Mutating a minibinder against a Thermomonospora peptidase C51 domain protein

The starting design is a 63-residue, four-helix minibinder that sits across two surfaces of a peptidase C51 domain-containing protein from Thermomonospora: a largely hydrophobic helical stretch near the N-terminus and a more polar patch of loops and strands. Every structure and binding outcome here is a computer prediction, not a measurement.

Target sequence: MAGKRRFDRLTRITDTVNTIPGLTRLAEGFRSRQGAVAGALVAGAVATTGLTIATQAPAESAVRAASPVNVFADEGDRSEGRGEGEVTAEKKATAEDVIKIAKSQVGIGEDSAGKSKYGEWFATTDRAVQTVKRDGGSNPKVYEDAAWCAMFLAWVADKTGDKDVLGADPYTVTYAGSFEDQGRWGTKAKPGAIVFFDWDGGKSIGGIDHVGLVTEVLDNGKVKTVEGNISNQVVSKVRTPDTIVGYGYPEYAG

Starting binder: MEEWIRSLSEEQLDQLEYLLEGYRRGPPSMRQAIVESLAQQDPAKLRSAYRQVKAWARRNGLR

The two are predicted to dock like this:
Amino acid sequence: MAGKRRFDRLTRITDTVNTIPGLTRLAEGFRSRQGAVAGALVAGAVATTGLTIATQAPAESAVRAASPVNVFADEGDRSEGRGEGEVTAEKKATAEDVIKIAKSQVGIGEDSAGKSKYGEWFATTDRAVQTVKRDGGSNPKVYEDAAWCAMFLAWVADKTGDKDVLGADPYTVTYAGSFEDQGRWGTKAKPGAIVFFDWDGGKSIGGIDHVGLVTEVLDNGKVKTVEGNISNQVVSKVRTPDTIVGYGYPEYAG
Amino acid sequence: MEEWIRSLSEEQLDQLEYLLEGYRRGPPSMRQAIVESLAQQDPAKLRSAYRQVKAWARRNGLR
């Protein structure tokens, strides 16, 4: 099973790479001895002048003095005791409500124009008007084809009828920071927690670049997740702690 | 290229997918730099390009 998921992932990535104009020809040039080196600055173009790498080990800040919020402690299976959708605007969602809705979206992907239904939806919200202005823009339609891992979670929350239950922000660093500001940030995995990643393996909030929803806690620090915007779709994955920065704990009904 | 992609760890594949998203959504100059980095089929160049796209995304309040 894990081997098939990796095989499918590799196939999708390879197909994507094969659509990029000029990449195969340029790669052949490197193999056959640097090709025409006229732009020998390929080594210097982007990758080499850039950024100082943030090397600070998160010796402490990513590891909170845990203030364990144990509202997520029940891991019964996906018992969906609800099912009535939305009946009141102020009803508080459970972790089970959120997980059920997130799982129902697995396999949904971007359209042929690169837009996601989650970004298209988010662009119509009052929150998008606020966040686009905060981030230096003026037009919330920019979210329609933007990266959508966090907007997926905003959409999931909206579908519970408790639109703010996850506290989602389209910018993952601000999203994690809001959990920290509320004292709801930690290193313990729980079903329904929001999991934050840094693909460089850093442990500081400032390095976060992806977000997902924990659906199940597994052995050895592993978690099962539902994530938006992986290979252009909603996926279920098993994640190891190597790239996990931390967890945010939504205030679920409970 | 395919063979190189198959050799990558899961974490390197996460970086690669992030980079491919930057290719699709970023400005033309960034796209070209991404192509040049990927063509080298070198994990160190991959990581460096990933970090640059990440920095660009942060400056623009993206992801």

Binder helices 1 and 3 cover target I13, V17, L23 and F30. Helix 2 spans both surfaces, from target R6 and R9 to W199 and E110, while helix 4 faces target D198, D200 and D209. Mutations are always in the binder and are made on the parent, the best design so far.

Round 1 is Q15I+Q52E. Q15 lies against target W199 and hydrogen-bonds to its backbone, while Q52 touches target L51. The variant is predicted to outperform the parent and replaces it. I15 keeps the packing without the hydrogen bond, E52 has no steady partner, and Y50 gains a bond to target D198. Isoleucine may suit the tryptophan ring better, though either mutation could be responsible.

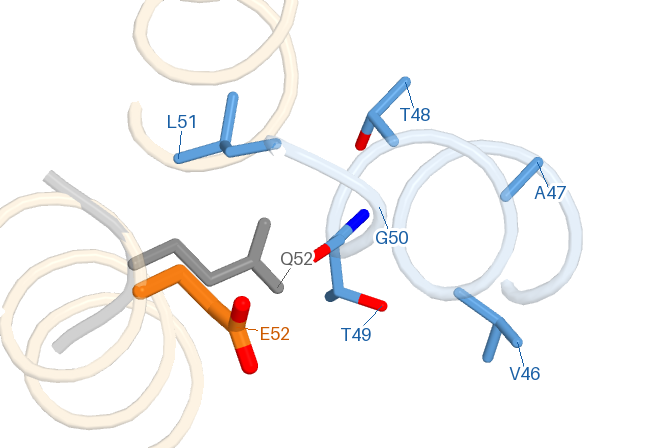
Q52E near target V46 to L51, with the old side chain gray, the new one orange and target residues blue. These views use one predicted model apiece and draw its polar contacts as dashes; the text follows the consensus of the predictions, so the two can differ.

Round 2 is I5Q+A39W. I5 rests on target I13 and V17, and A39 on target L26, A27 and F30. Predicted affinity falls sharply. The binder shifts, Q5 turns to target L10 and T14, and W39 reaches target A38. Added polarity and added bulk could each disturb these hydrophobic contacts.

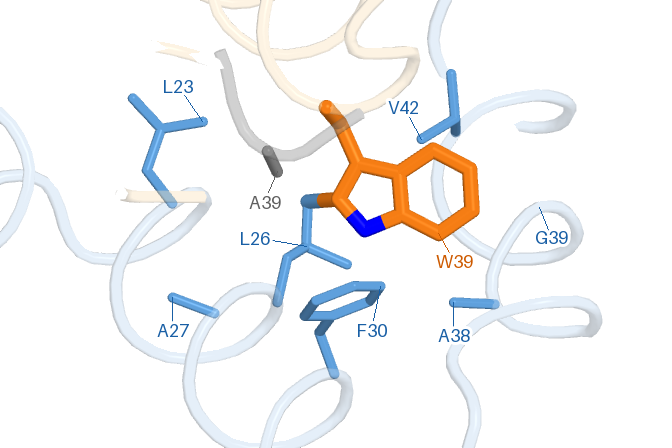
A39W with target L26, A27, F30 and A38.

Round 3 is E11S+E21D. E11 grazes target T243, and E21 hydrogen-bonds to target N229. After these changes the design is predicted to bind tighter, so both mutations carry forward. S11 makes little contact, D21 loses the bond and sits near the similarly charged target E110, and R25 gains packing against target A147. These contacts don't readily explain the gain.

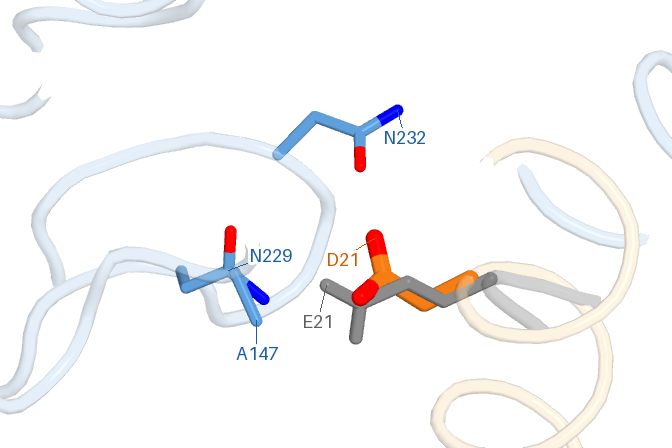
E21D with target A147, N229 and N232.

Round 4 is Q41E+R58Q. Q41 brushes target A27, and R58 brushes target G206. If tested, this pair is expected to come out about level with the parent, which stays. In a shifted pose, E41 forms a salt bridge with target R31 and Q58 bonds to the target G206 backbone. The effects may be small or may cancel.

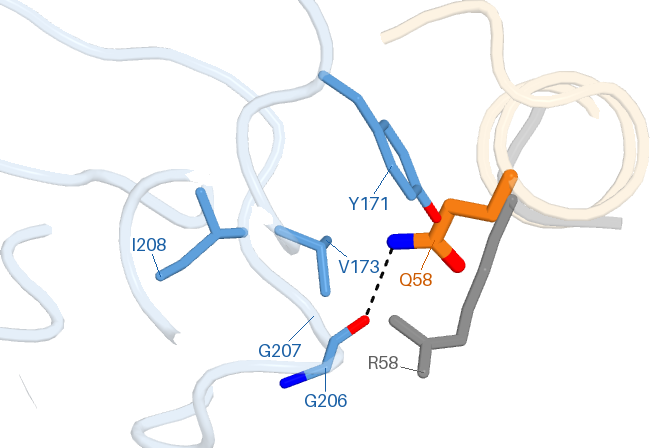
R58Q with target G206, G207 and I208.

Round 5 is M1R+E52D. M1 covers target V17 and L23, and in this parent E52 touches target L51. The pair is predicted to leave the binder holding less tightly. The pose moves, R1 only skims target L26 and A27, and D52 meets target V46. Losing methionine's nonpolar contact is a plausible cause.

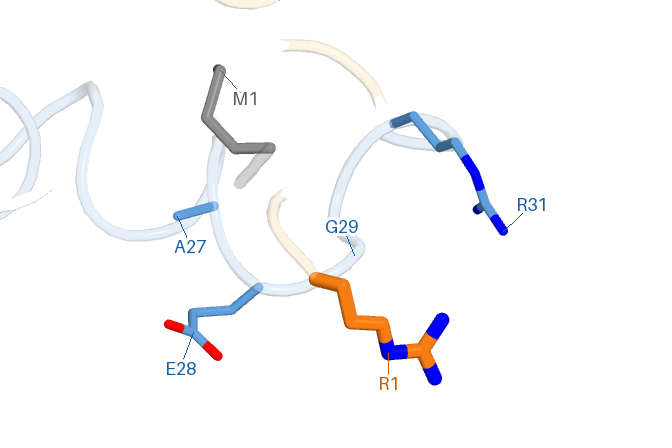
M1R near target A27, E28 and R31, with the old binder laid onto the new pose.

Round 6 is D21Q+E52W. D21 sits near target E110, and E52 against target L51. Swapping these in is expected to give a weaker binder. Neither new side chain finds a firm partner, and as the binder shifts, R24 and R25 lose their bonds to target N232 and N229. That disruption may outweigh any relief of charge repulsion.

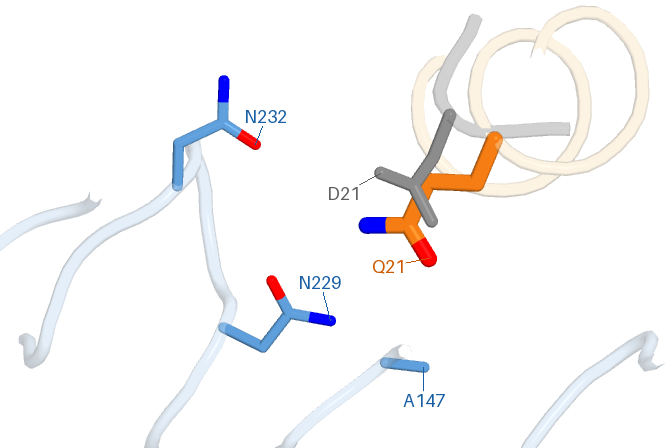
D21Q with target A147, N229 and N232.

Round 7 is E17I+R25K. E17 pairs with target R9, touches target I13 and hydrogen-bonds to target S231. R25 pairs with target E110 and bonds to target N229 and the D145 and A146 backbone. The variant is predicted to underperform the parent by a wide margin. In the altered pose, I17 only packs against target R9 and I13, and K25 holds nothing steadily. Isoleucine cannot make glutamate's polar bonds, and lysine probably cannot match arginine's spread of donors.

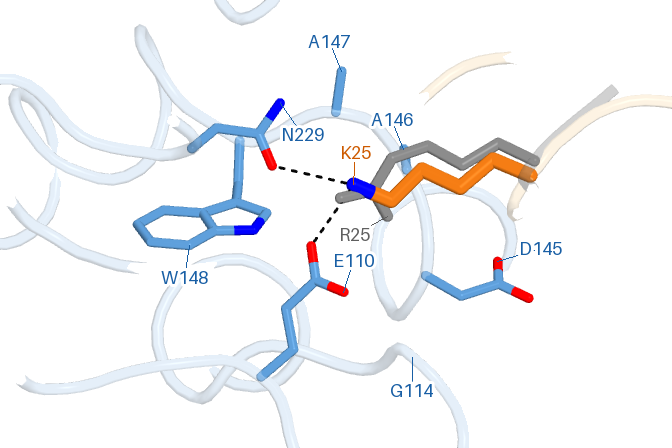
R25K with target E110, D145, A146 and N229.

Round 8 is E10D+L13Y+K54N. E10 pairs with target R6 and R9, L13 nestles against target R9, L10 and I13, and K54 pairs with target D198. Modelled affinity drops steeply. The pose shifts and Y13 adds contact with target R6, but D10 loses the bridge to target R9 and N54 the one to target D198. Those lost charge pairs may be the cost.

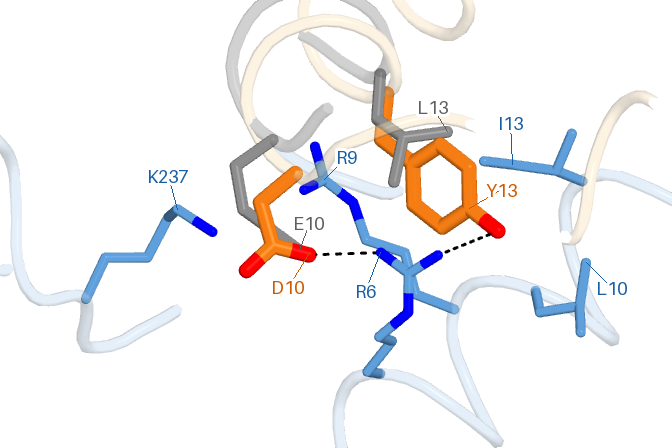
L13Y and E10D with target R6, R9, L10 and I13.

Round 9 is I15K+R63I. I15 leans on target W199, while R63 touches target A147 and bonds through its backbone to target T172. After this pair, the design is expected to bind more loosely. It shifts, with K15 still on target W199 and bonding to its backbone, but I63 nearly detached. The loosened C-terminus seems the likelier cause.

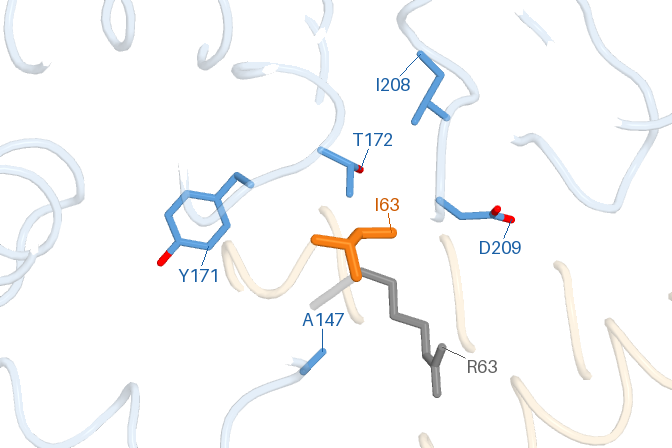
R63I with target A147, Y171 and T172.

Round 10 is E17K+Y18F. E17 holds target R9 and S231, and Y18 lies against target D209. In a test, this would be expected to finish far behind the parent. Neither new residue keeps a steady contact as the binder moves. Lysine facing target R9 would turn attraction into repulsion, which could dislodge its neighbor too.

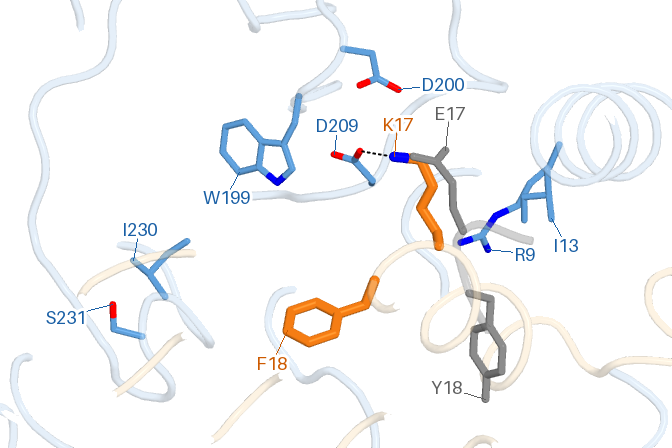
E17K and Y18F with target R9, D209 and S231.

Round 11 is E17L+E52N. E17 links target R9, I13 and S231, and E52 touches target L51. As modelled, this leaves the binder attached much less tightly. The pose holds and both residues still pack, L17 on target I13 and N52 on target L51. That points to the missing salt bridge and hydrogen bonds at position 17.

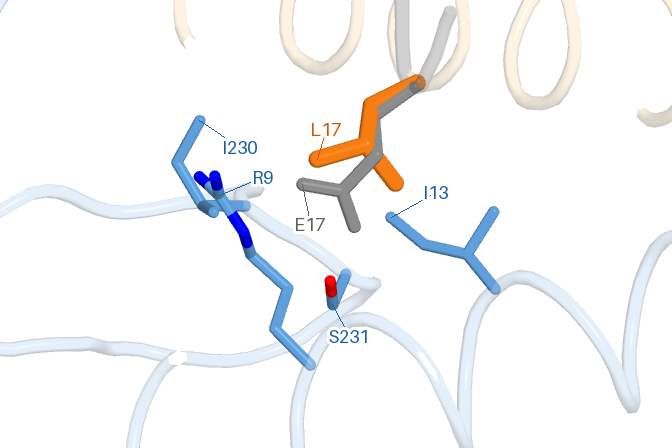
E17L with target R9, I13 and S231.

Round 12 is E17Q+A39I+L62I. E17 bonds to target R9 and S231, A39 sits on target L26, A27 and F30, and L62 grazes target Y171. The swap is predicted to make a much weaker binder. I39 and I62 keep the same partners despite a shift, but Q17 bonds to the target N229 backbone instead. Glutamine is nearly glutamate's shape, suggesting that the charge matters.

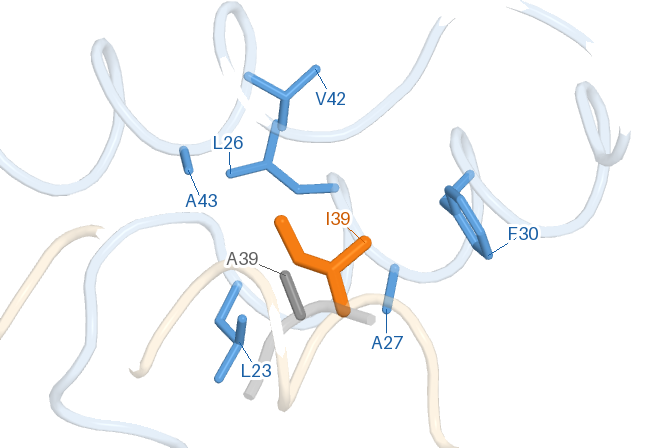
A39I with target L26, A27 and F30.

Round 13 is E17F+G61W. E17 engages target R9 and S231, while G61 lightly touches target D135 and Y171. This variant is computed to fall far short of the parent. F17 lies along target N229 to N232, W61 meets target R64 and Y171, and R25 loses its bond to target N229. Aromatic packing apparently cannot replace the polar network.

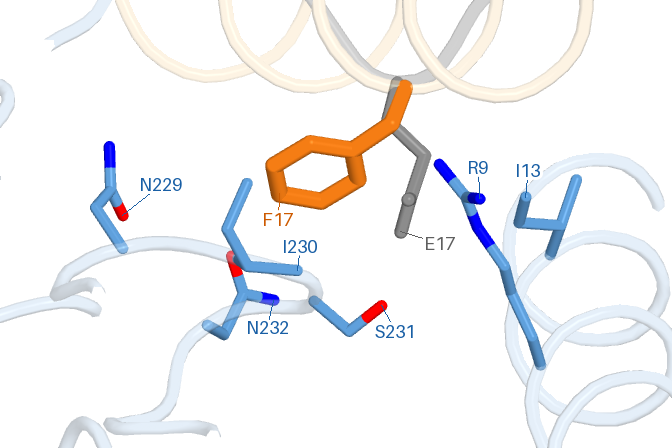
E17F with target R9, I13 and N229 to N232.

Round 14 is D21K+Y50R. D21 neighbors target E110, and Y50 lies on target W199 and D200 while hydrogen-bonding to target D198 and D209. Predicted affinity weakens greatly. The binder repositions, K21 finds no stable partner, and R50 is left with a salt bridge to target D200. Tyrosine's ring and hydroxyl may fit this acidic patch better than a positive charge does.

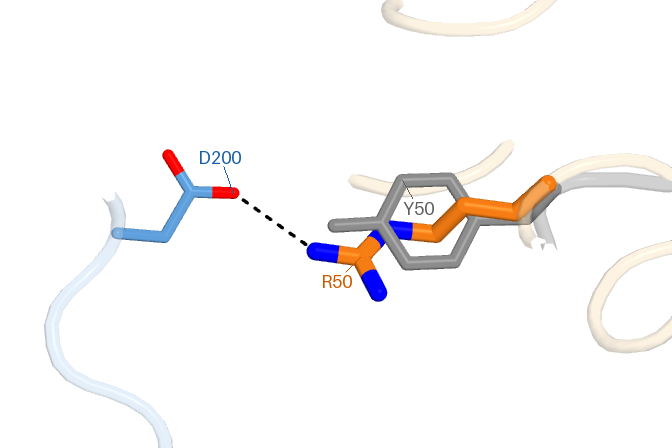
Y50R near target D200, with the old binder laid onto the new pose.

Round 15 is Y18F+R24K+Q41E. Y18 touches target D209, R24 bonds to target E110 and N232, and Q41 skims target A27. With these changes the design is predicted to bind tighter, and it becomes the parent. The pose adjusts, F18 and K24 preserve the old contacts, and E41 packs against target A27 and pairs with target R31. That bridge may help, but it also formed in round 4 without a net gain, so the credit belongs to the combination.

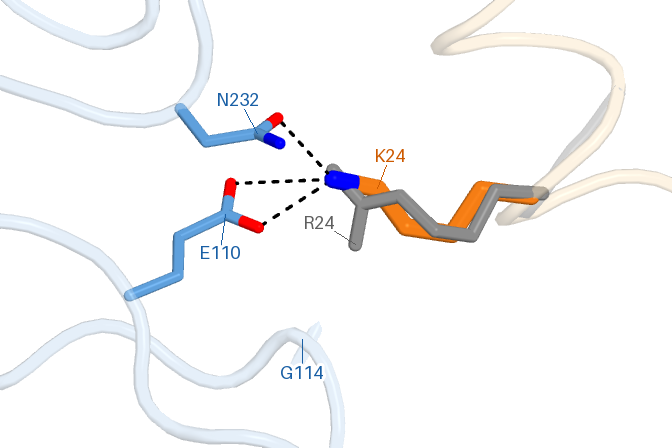
R24K with target E110, G114 and N232.

Round 16 is M1Q+A39L+R63E. M1 covers target V17 and L23, A39 meets target L26, A27 and F30, and R63 holds target A147, T172 and D209. If tested, the trio is expected to trail the parent badly. Q1 and E63 largely disengage, L39 moves to target L23, and I5 leaves target I13 and V17. Weakening both ends of the binder may explain its displacement.

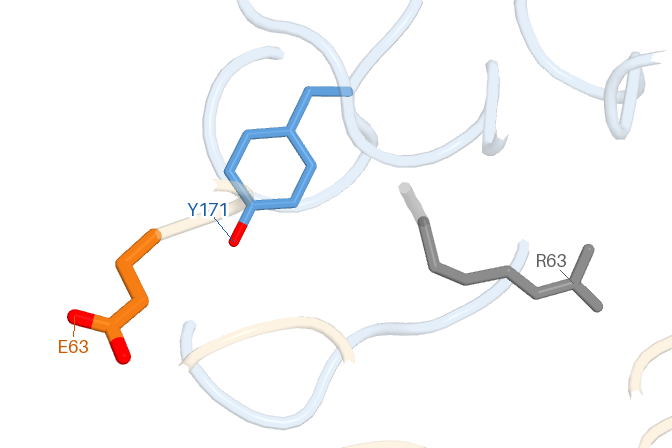
R63E near target Y171, with the old binder laid onto the new pose.

Round 17 is K24R+E41Q+K54R. The old residues form salt bridges with target E110, R31 and D198, respectively. The change is predicted to leave the binder gripping far less tightly. R24 and R54 keep their partners, while Q41 loses its bridge. That loss may contribute, but the contacts don't explain so large a drop.

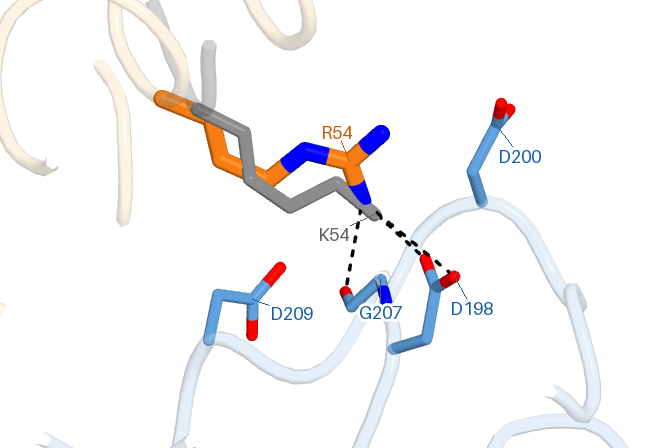
K54R with target D198, G207 and D209.

Round 18 is D21R+M30Y. D21 lies near target E110, and M30 has no lasting target contact. Swapping these in is expected to yield a far weaker binder. Y30 reaches target I53 in a shifted pose, R21 forms no bridge to target E110, and K24 and R25 lose their bonds to target N232 and N229. As in round 6, a longer side chain at 21 may unsettle those neighbors.

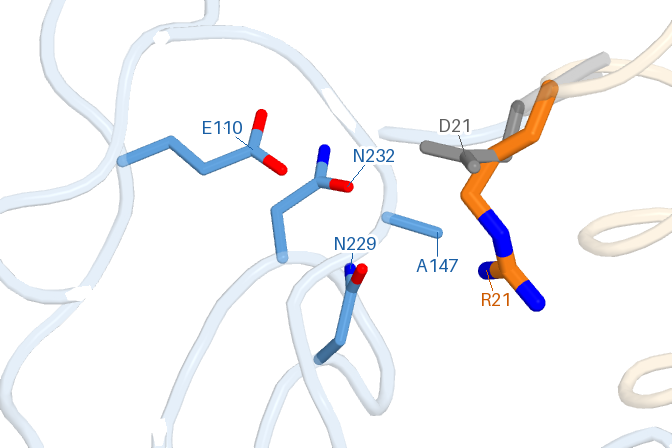
D21R with target E110, A147, N229 and N232.

The best design comes from round 15 and carries E11S+Q15I+Y18F+E21D+R24K+Q41E+Q52E. It is predicted to bind far better than the start, with a confidently modelled interface.

Final binder: MEEWIRSLSESQLDILEFLLDGYKRGPPSMRQAIVESLAQEDPAKLRSAYREVKAWARRNGLR

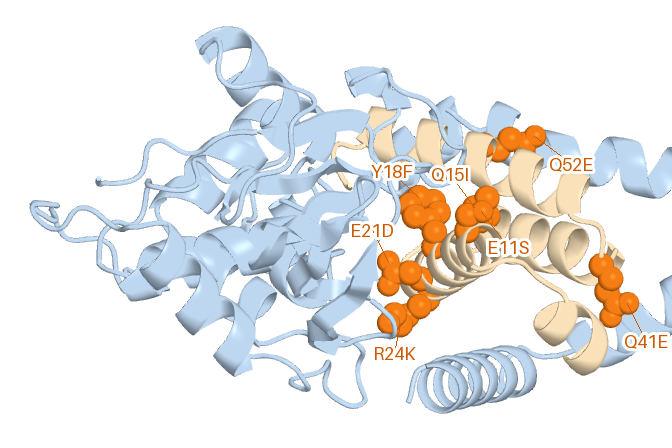
The final complex, with the target pale blue, the binder pale orange and the changed side chains as orange spheres.

For this target, the predictions favor acids on helix 2 facing the target's arginines: E10, D14 and especially E17, since every variant replacing it fares far worse, though always alongside other mutations. They also favor R25 and K24 at target E110, Y50 and K54 at target D198 and D209, and R63 beside target T172. The hydrophobic helices suit nonpolar M1, I5 and L13, and probably a small residue at 39. I15 on target W199, a short acid at 21 and E41 by target R31 each belong to a favorable combination. The changes to avoid, by these predictions, are polar groups in that hydrophobic cover, a positive charge at 21, and extra packing bought at the expense of an established salt bridge or hydrogen-bond network.